Engineer: The target is a NUDIX domain-containing protein from Verrucomicrobiota: MADYQIGVFAVTSKDKPKIVLVTSRTGDRWIFPKGQPEKDRSKQKVAKDEAWEEAGLSGTIKSSPNEFKVSYGTTKNLIIYYMKVDKIHDSYPESKERKRTIVSIEEAEELLEKDLRKVLKAMAKKYL

The starting minibinder is: NVLYIIIRFLRSLPLMLEAFLEFLEKAARSGSMSPEEILAYVRMHFYAFRREERRFLRELEEQQ

In silico complex, binder last:
């Protein structure tokens, strides 16, 4: 498994911002949409692919990469991009494997574990 | 572990197919989507299948 994963801080609106979270495949925790890097594919393209596959999102990457220390099993680093969500699809590849939620920043703080809560706060401060 | 990689892949495929079929059934029932919109979603779902297959094969290769 890679030393890092690539994810999205996917925001639906800046006015009253809501973000999109999904459950891990085991269903036991809420996380940002994310996946492993691919050697022949840019990090931004991977971020968009994972947003589509895991969360049913089409959107635009609006930031440079942001790096955080996290605990996703053996993975210790998250490269995360701010994504402006353009569309939330009802049907998408992993919709039967994962739950999806669209929540305020405050609600997201309650759902996320400590390491991801720090990511949430930093990304919200920087981009919202 | 090779067996975990294979099992994870085989458990994901039926679920991804179910999601795709659900889309097709809804699109057929509603009749509100243009052929171009339907094809765009079809391509997006097939792209996800191909990407999942590539990830699976890469993970198997990394076990050697």
């Amino acid at each position: 498994m890679a030393d890092y994963q690539i994810g999205v801080f996917a925001v639906t609106s800046k006015d009253k911002p809501k973000i999109v979270l999904v459950t891990s495949r085991t269903g036991d925790r809420w996380i940002f949409p994310k996946g492993q890097p691919e050697k022949d594919r840019s990090k931004q393209k991977v971020a968009k692919d994972e947003a589509w596959e895991e969360a049913g999102l089409s959107g635009t990457i609006k930031s440079s990469p942001n790096e955080f220390k996290v605990s996703y099993g053996t993975t210790k680093n998250l490269i995360i991009y701010y994504m402006k969500v353009d569309k939330i699809h009802d049907s998408y590849p992993e919709s039967k494997e994962r739950k999806r939620t669209i929540v305020s920043i405050e609600e997201a703080e309650e759902l996320l574990e400590k390491d991801l809560r720090k990511v949430l706060k930093a990304m919200a401060k920087k981009y919202l | 572990n090779v067996l975990y990689i294979i099992i994870r892949f085989l458990r994901s495929l039926p679920l991804m197919l179910e999601a795709f079929l659900e889309f097709l059934e809804k699109a057929a029932r509603s009749g509100s989507m243009s052929p171009e919109e339907i094809l765009a979603y079809v391509r997006m779902h097939f792209y996800a299948f191909r990407r999942e297959e590539r990830r699976f094969l890469r993970e198997l290769e990394e076990q050697q």

Analyst: All structures and binding changes here are computed, with nothing measured at the bench.

Engineer: The first trial is Leu15→Ala, in the binder's first helix. The leucine rests against the target's Lys96 and Glu97.

Analyst: Predicted binding is weaker, and no reliable bound arrangement emerges. Alanine is probably too short to cover the hydrocarbon stretches of those charged side chains. The starting design remains the current lead.

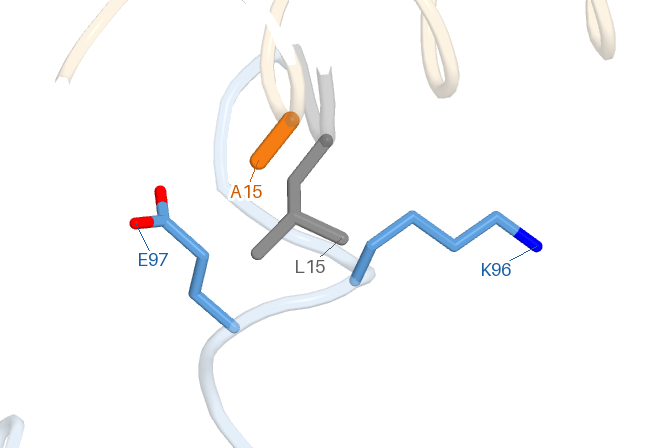
Leu15→Ala beside Lys96 and Glu97, with the old side chain gray, the new one orange and target residues blue. In every panel, a dashed line is a polar contact in that particular model; some don't hold up in repeat predictions, and the text doesn't count them.

Engineer: What about Glu22→Asp/Arg51→Tyr? Glu22 forms a salt bridge with target Lys96, while Arg51, in the second helix, pairs with target Glu38, Asp49, Glu50 and Glu53.

Analyst: The predicted effect is strongly negative, and the binder's placement becomes uncertain. Tyrosine brings no positive charge to that acidic cluster, and aspartate has less reach than glutamate. Either could be responsible.

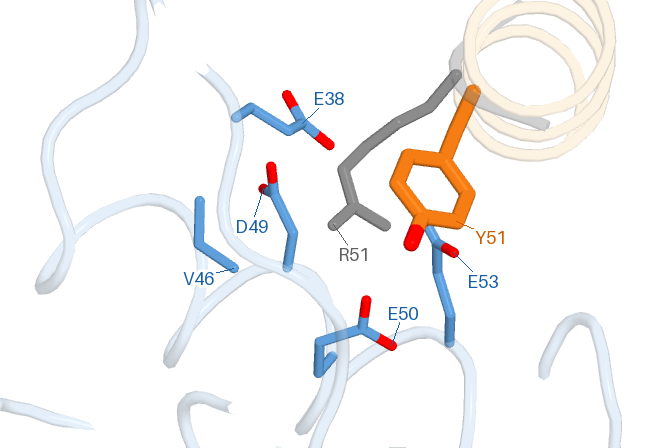
Arg51→Tyr, overlaid on the earlier pose, near target Glu38, Asp49, Glu50 and Glu53.

Engineer: And Glu18→Asn/Ala48→Arg? Glu18 lies against target Lys96, and Ala48 against target Glu53 and Pro93.

Analyst: Much weaker predicted binding, without a dependable pose. Arginine may not fit where alanine sits, though losing the negative charge near Lys96 could also matter.

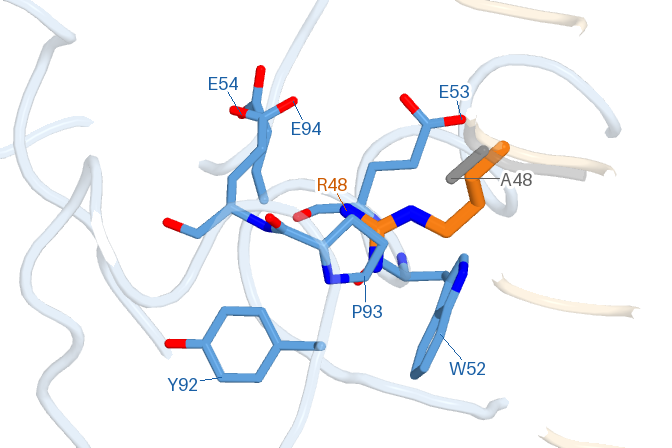
Ala48→Arg, overlaid on the earlier pose, near target Trp52, Glu53 and Pro93.

Engineer: Next is Glu22→Leu/His45→Ala. Glu22 has its bridge to Lys96, and His45 nestles among the target's Trp52, Tyr92 and Pro93.

Analyst: Predicted binding is far weaker, with no trustworthy pose. The pair removes both a charge partner and a ring, so the blame can't be divided.

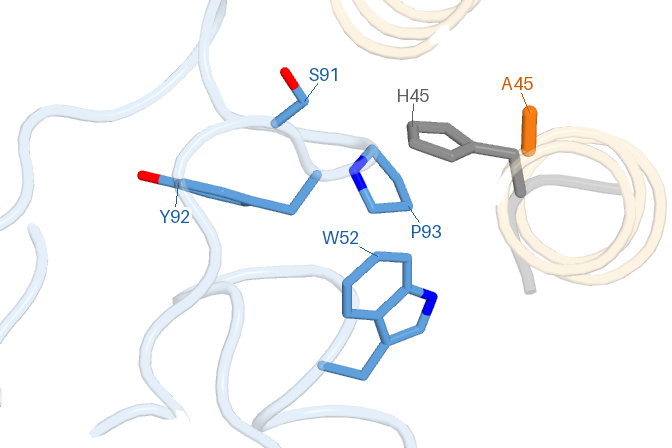
His45→Ala, overlaid on the earlier pose, near target Trp52, Tyr92 and Pro93.

Engineer: How about His45→Phe alone, against the same Trp52, Tyr92 and Pro93?

Analyst: The predicted effect is strongly positive. Phenylalanine keeps those contacts and adds target Ser91, although binder Glu52 loses its salt bridge to target Arg25. A larger, nonpolar ring probably suits this patch of aromatic and proline rings better. This becomes the current lead.

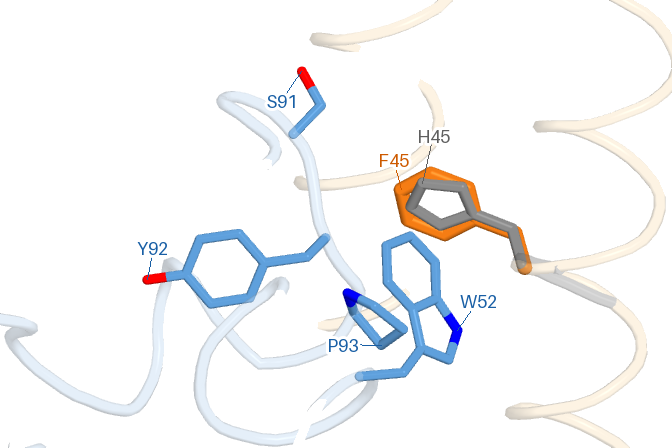
His45→Phe among target Trp52, Ser91, Tyr92 and Pro93.

Engineer: With Phe45 in place, what does Met16→Ala do? The methionine leans on target Pro93.

Analyst: It makes predicted binding much weaker. Alanine only grazes Pro93 and Glu97, and binder Ser12 loses its hydrogen bond to Glu97. Methionine's length seems necessary to cover the proline.

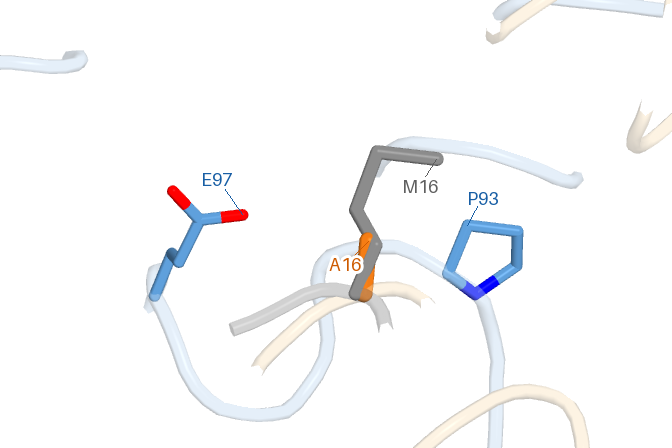
Met16→Ala near target Pro93 and Glu97.

Engineer: Now Leu15→Ala is applied to the current lead, where the leucine still contacts Lys96 and Glu97.

Analyst: Here the predicted effect is heavily negative, and the pose is unreliable. Phe45 apparently can't compensate for lost packing on the first helix.

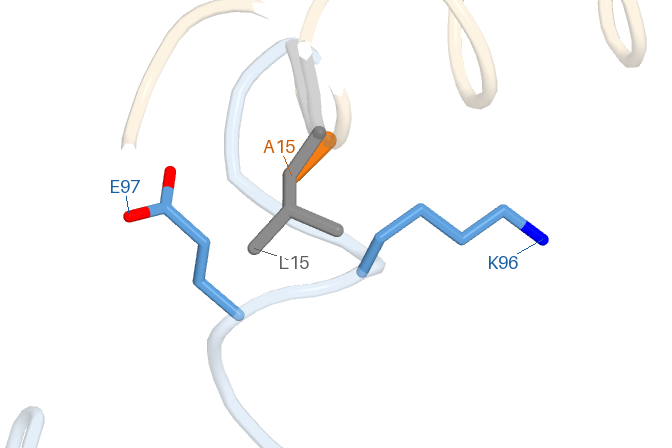
Leu15→Ala, overlaid on the earlier pose, beside target Lys96 and Glu97.

Engineer: What about Ser12→Gln/Leu15→Ala? Ser12 hydrogen-bonds to target Glu97, which Leu15 touches along with Lys96.

Analyst: Predicted binding is again far weaker. Ala15 keeps Glu97 but loses Lys96, and Gln12 just brushes target Arg25, Glu94 and Glu97. Shortening Leu15 is harmful by itself, and glutamine doesn't rescue it.

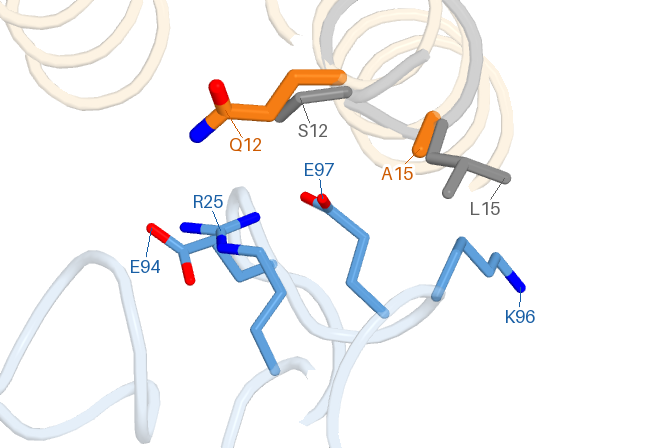
Ser12→Gln/Leu15→Ala near target Arg25, Glu94, Lys96 and Glu97.

Engineer: Then Ser12→Arg/Ala19→Leu. The serine bonds to Glu97, and Ala19 sits against target Pro93.

Analyst: A large negative effect is predicted, with no convincing placement. Leucine may crowd Pro93, or arginine may be repelled by target Arg25. This trial can't distinguish them.

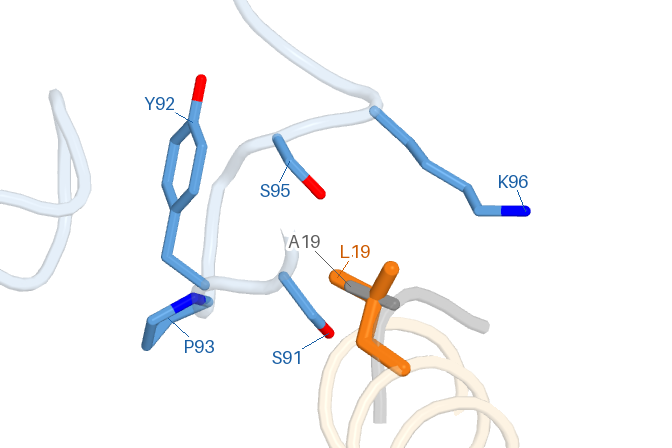
Ala19→Leu near target Tyr92, Pro93 and Lys96.

Engineer: And Ser12→Gln by itself, replacing the serine that bonds to Glu97?

Analyst: Predicted binding is essentially unchanged. Glutamine lies against Glu97 without the hydrogen bond, so that bond appears replaceable. The current lead keeps serine.

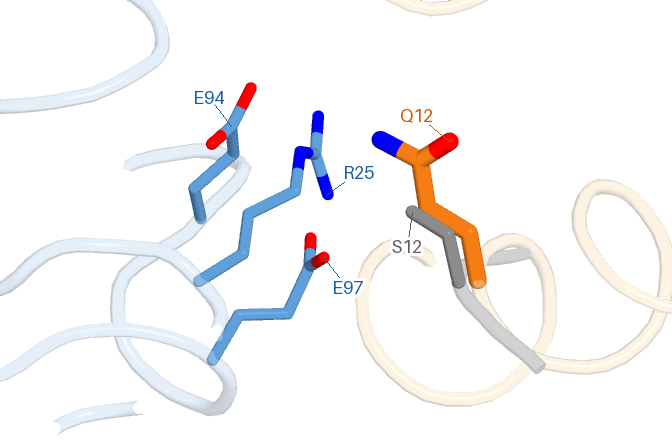
Ser12→Gln near target Arg25, Glu94 and Glu97.

Engineer: What does Ala48→Tyr do, where alanine meets target Glu53 and Pro93?

Analyst: The predicted effect is sharply negative, and no clear pose results. Together with the arginine variant, this suggests the helix lies too close to the target here for a bulky side chain.

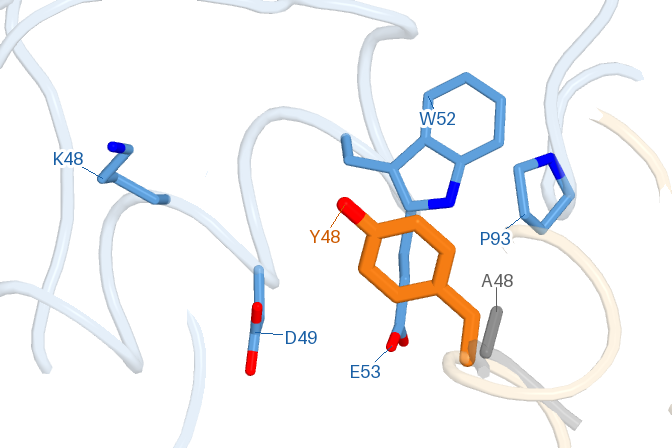
Ala48→Tyr, overlaid on the earlier pose, near target Asp49, Trp52, Glu53 and Pro93.

Engineer: Next is Arg55→Asn, in the second helix. The arginine forms a salt bridge with target Glu50 but also approaches the positive target Arg25.

Analyst: Predicted binding comes out weaker. Asparagine only skims target Gln36, and other contacts shift, with binder Met44 losing its backbone hydrogen bond to target Trp52. Giving up the Glu50 bridge probably outweighs any relief from repulsion.

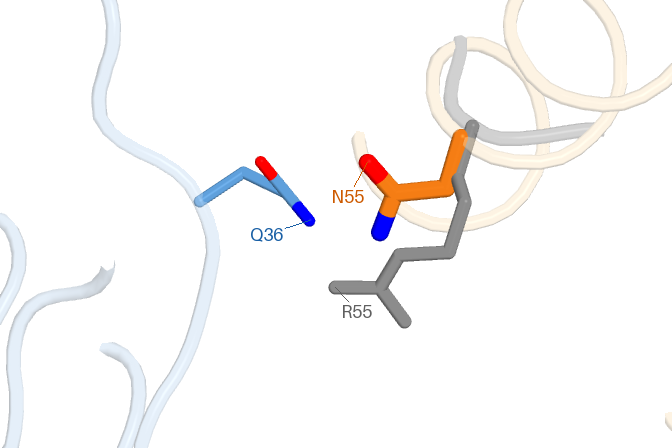
Arg55→Asn near target Gln36, with the old binder overlaid on the new pose.

Engineer: How about Tyr41→Asn? The tyrosine hydrogen-bonds to target Lys87 and His89, and its ring rests on His89.

Analyst: The predicted effect is negative. Asparagine keeps a bond to His89 but loses the packing and the Lys87 bond, so the ring's size and reach likely matter. A new hydrogen bond from binder Glu22 to target Ser91 doesn't make up the difference.

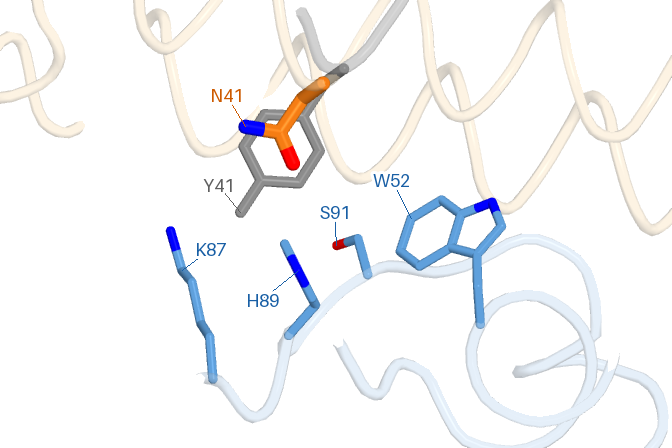
Tyr41→Asn near target Trp52, Lys87, His89 and Ser91.

Engineer: And Ser12→His/Ala19→Tyr, at the contacts with Glu97 and Pro93 respectively?

Analyst: Predicted binding is much weaker, and the pose is in doubt. Crowding at position 19 would fit both this and the leucine variant, but each also changes Ser12, so that remains unproven.

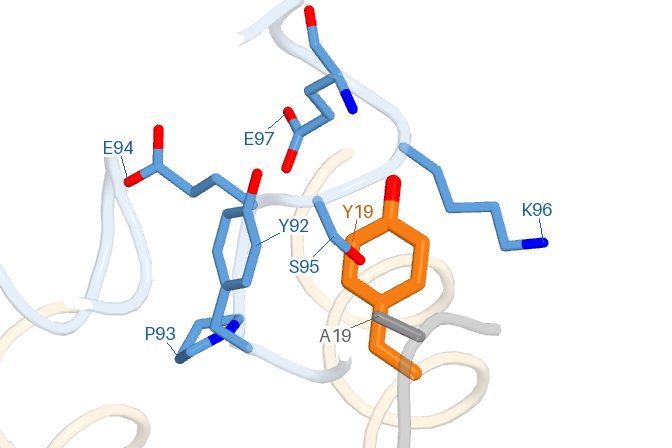
Ala19→Tyr beside the target stretch from Tyr92 to Glu97.

Engineer: What about Ser12→Glu/Tyr47→Glu? Ser12 bonds to Glu97. Tyr47 hydrogen-bonds to target Arg41, Lys45 and Asp49, and lies against Asp49.

Analyst: The pair has a large negative predicted effect. Glu12 gains a salt bridge to Arg25 but sits against the similarly charged Glu97, while Glu47 holds no lasting contact with the target. Repulsion and the loss of tyrosine's network could both contribute.

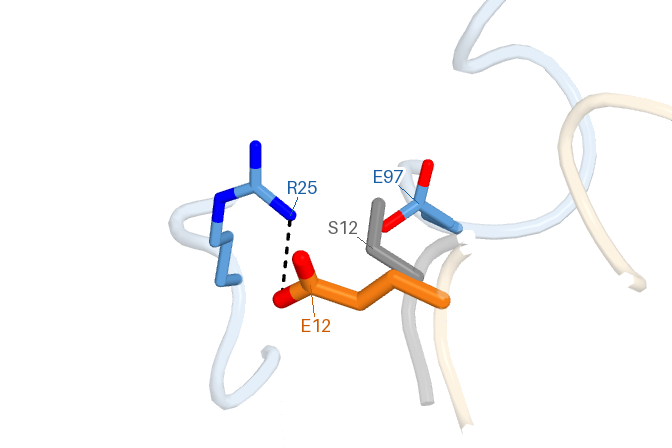
Ser12→Glu near target Arg25 and Glu97.

Engineer: Then Ser12→Gly/Met44→Leu. Besides serine's bond to Glu97, this involves Met44, which contacts target Trp52 through packing and a backbone hydrogen bond.

Analyst: Far weaker binding is predicted. Glycine hardly reaches Glu97, and leucine still touches Trp52 but without the hydrogen bond. Glycine may loosen the helix, or the branched leucine may seat differently; neither edit is isolated.

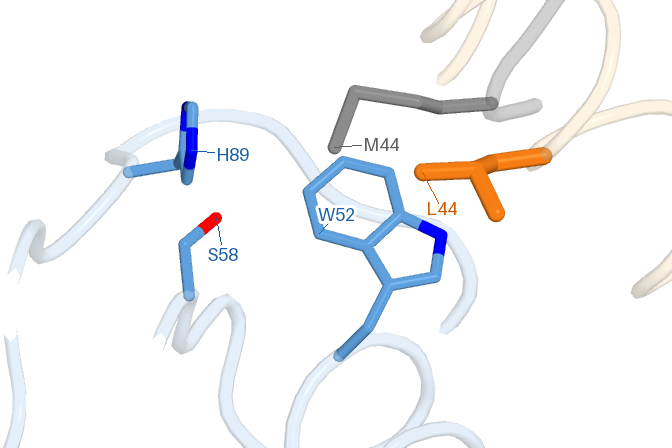
Met44→Leu near target Trp52, Ser58 and His89.

Engineer: What happens with Ser12→Gln/Arg55→Lys? Ser12 bonds to Glu97, and Arg55 pairs with Glu50 while lying near Arg25.

Analyst: Predicted binding is stronger. Gln12 rests on Glu97, and Lys55 keeps the Glu50 bridge without the close approach to Arg25. Since glutamine alone makes little difference, reduced repulsion at position 55 is the likely reason, though lysine isn't tested separately. Both edits enter the current lead.

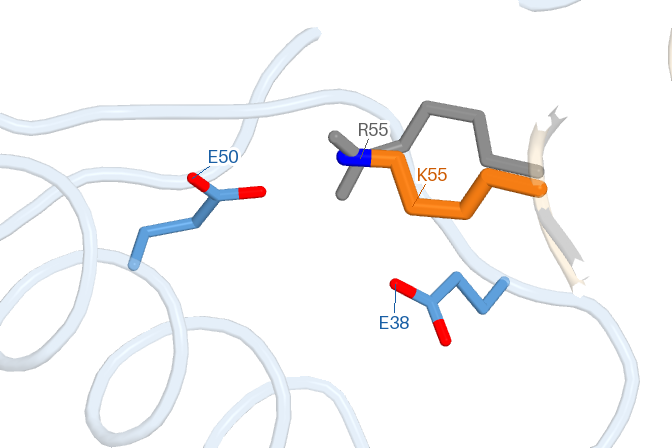
Arg55→Lys near target Glu38 and Glu50.

Engineer: On that design, what about Arg51→Gln? The arginine bridges to target Glu38, Asp49, Glu50 and Glu53, with the positive target Arg41 close by.

Analyst: The predicted effect is strongly negative, leaving no credible pose. Like tyrosine earlier, glutamine is uncharged, which suggests the acidic cluster needs a positive partner.

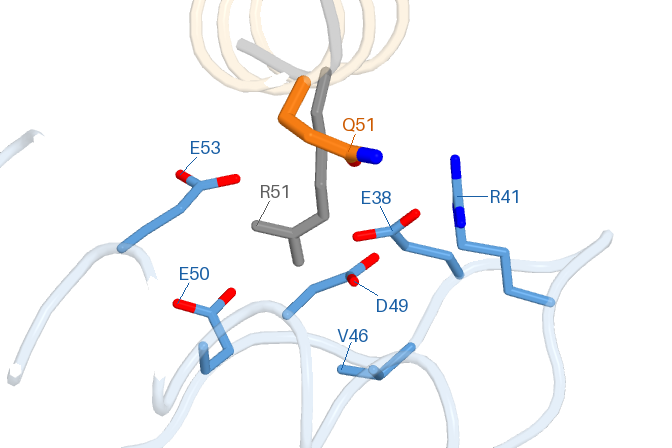
Arg51→Gln, overlaid on the earlier pose, near target Glu38, Arg41, Asp49, Glu50 and Glu53.

Engineer: Which design is best overall?

Analyst: The one carrying Ser12→Gln/His45→Phe/Arg55→Lys, with a confidently modelled interface and much stronger predicted binding than the start: NVLYIIIRFLRQLPLMLEAFLEFLEKAARSGSMSPEEILAYVRMFFYAFRREERKFLRELEEQQ

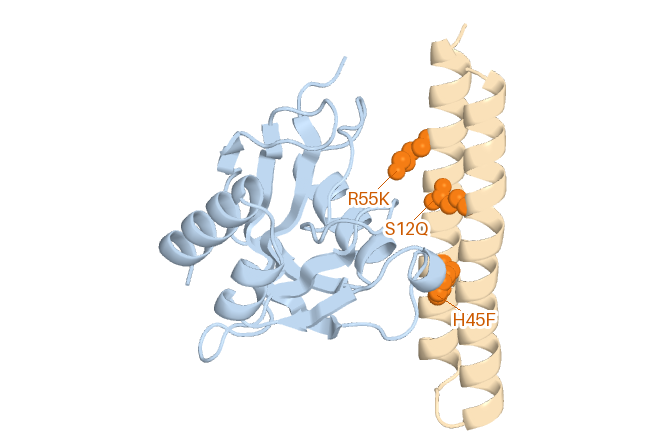
The final complex, with the target pale blue, the binder pale orange and side chains that differ from the start as orange spheres.

Engineer: So what does this target want from a binder?

Analyst: The predictions favor nonpolar cover around the target's Pro93, with binder Phe45 against Trp52, Tyr92 and Pro93, Met16 on Pro93, and Leu15 along Lys96 and Glu97. They also favor positive charge facing the acidic patch: arginine at binder position 51 and, probably best, lysine at 55. Tyrosine beats asparagine at 41, beside target His89, while position 12 accepts serine or glutamine.

Binder Ala48 is best kept small, and perhaps Ala19 too. Glu18, Glu22, Met44 and Tyr47 look worth keeping, though they change only in paired edits. The predictions argue against trimming Leu15 or Met16, adding bulk at 48, or removing the charge at 51 or 55.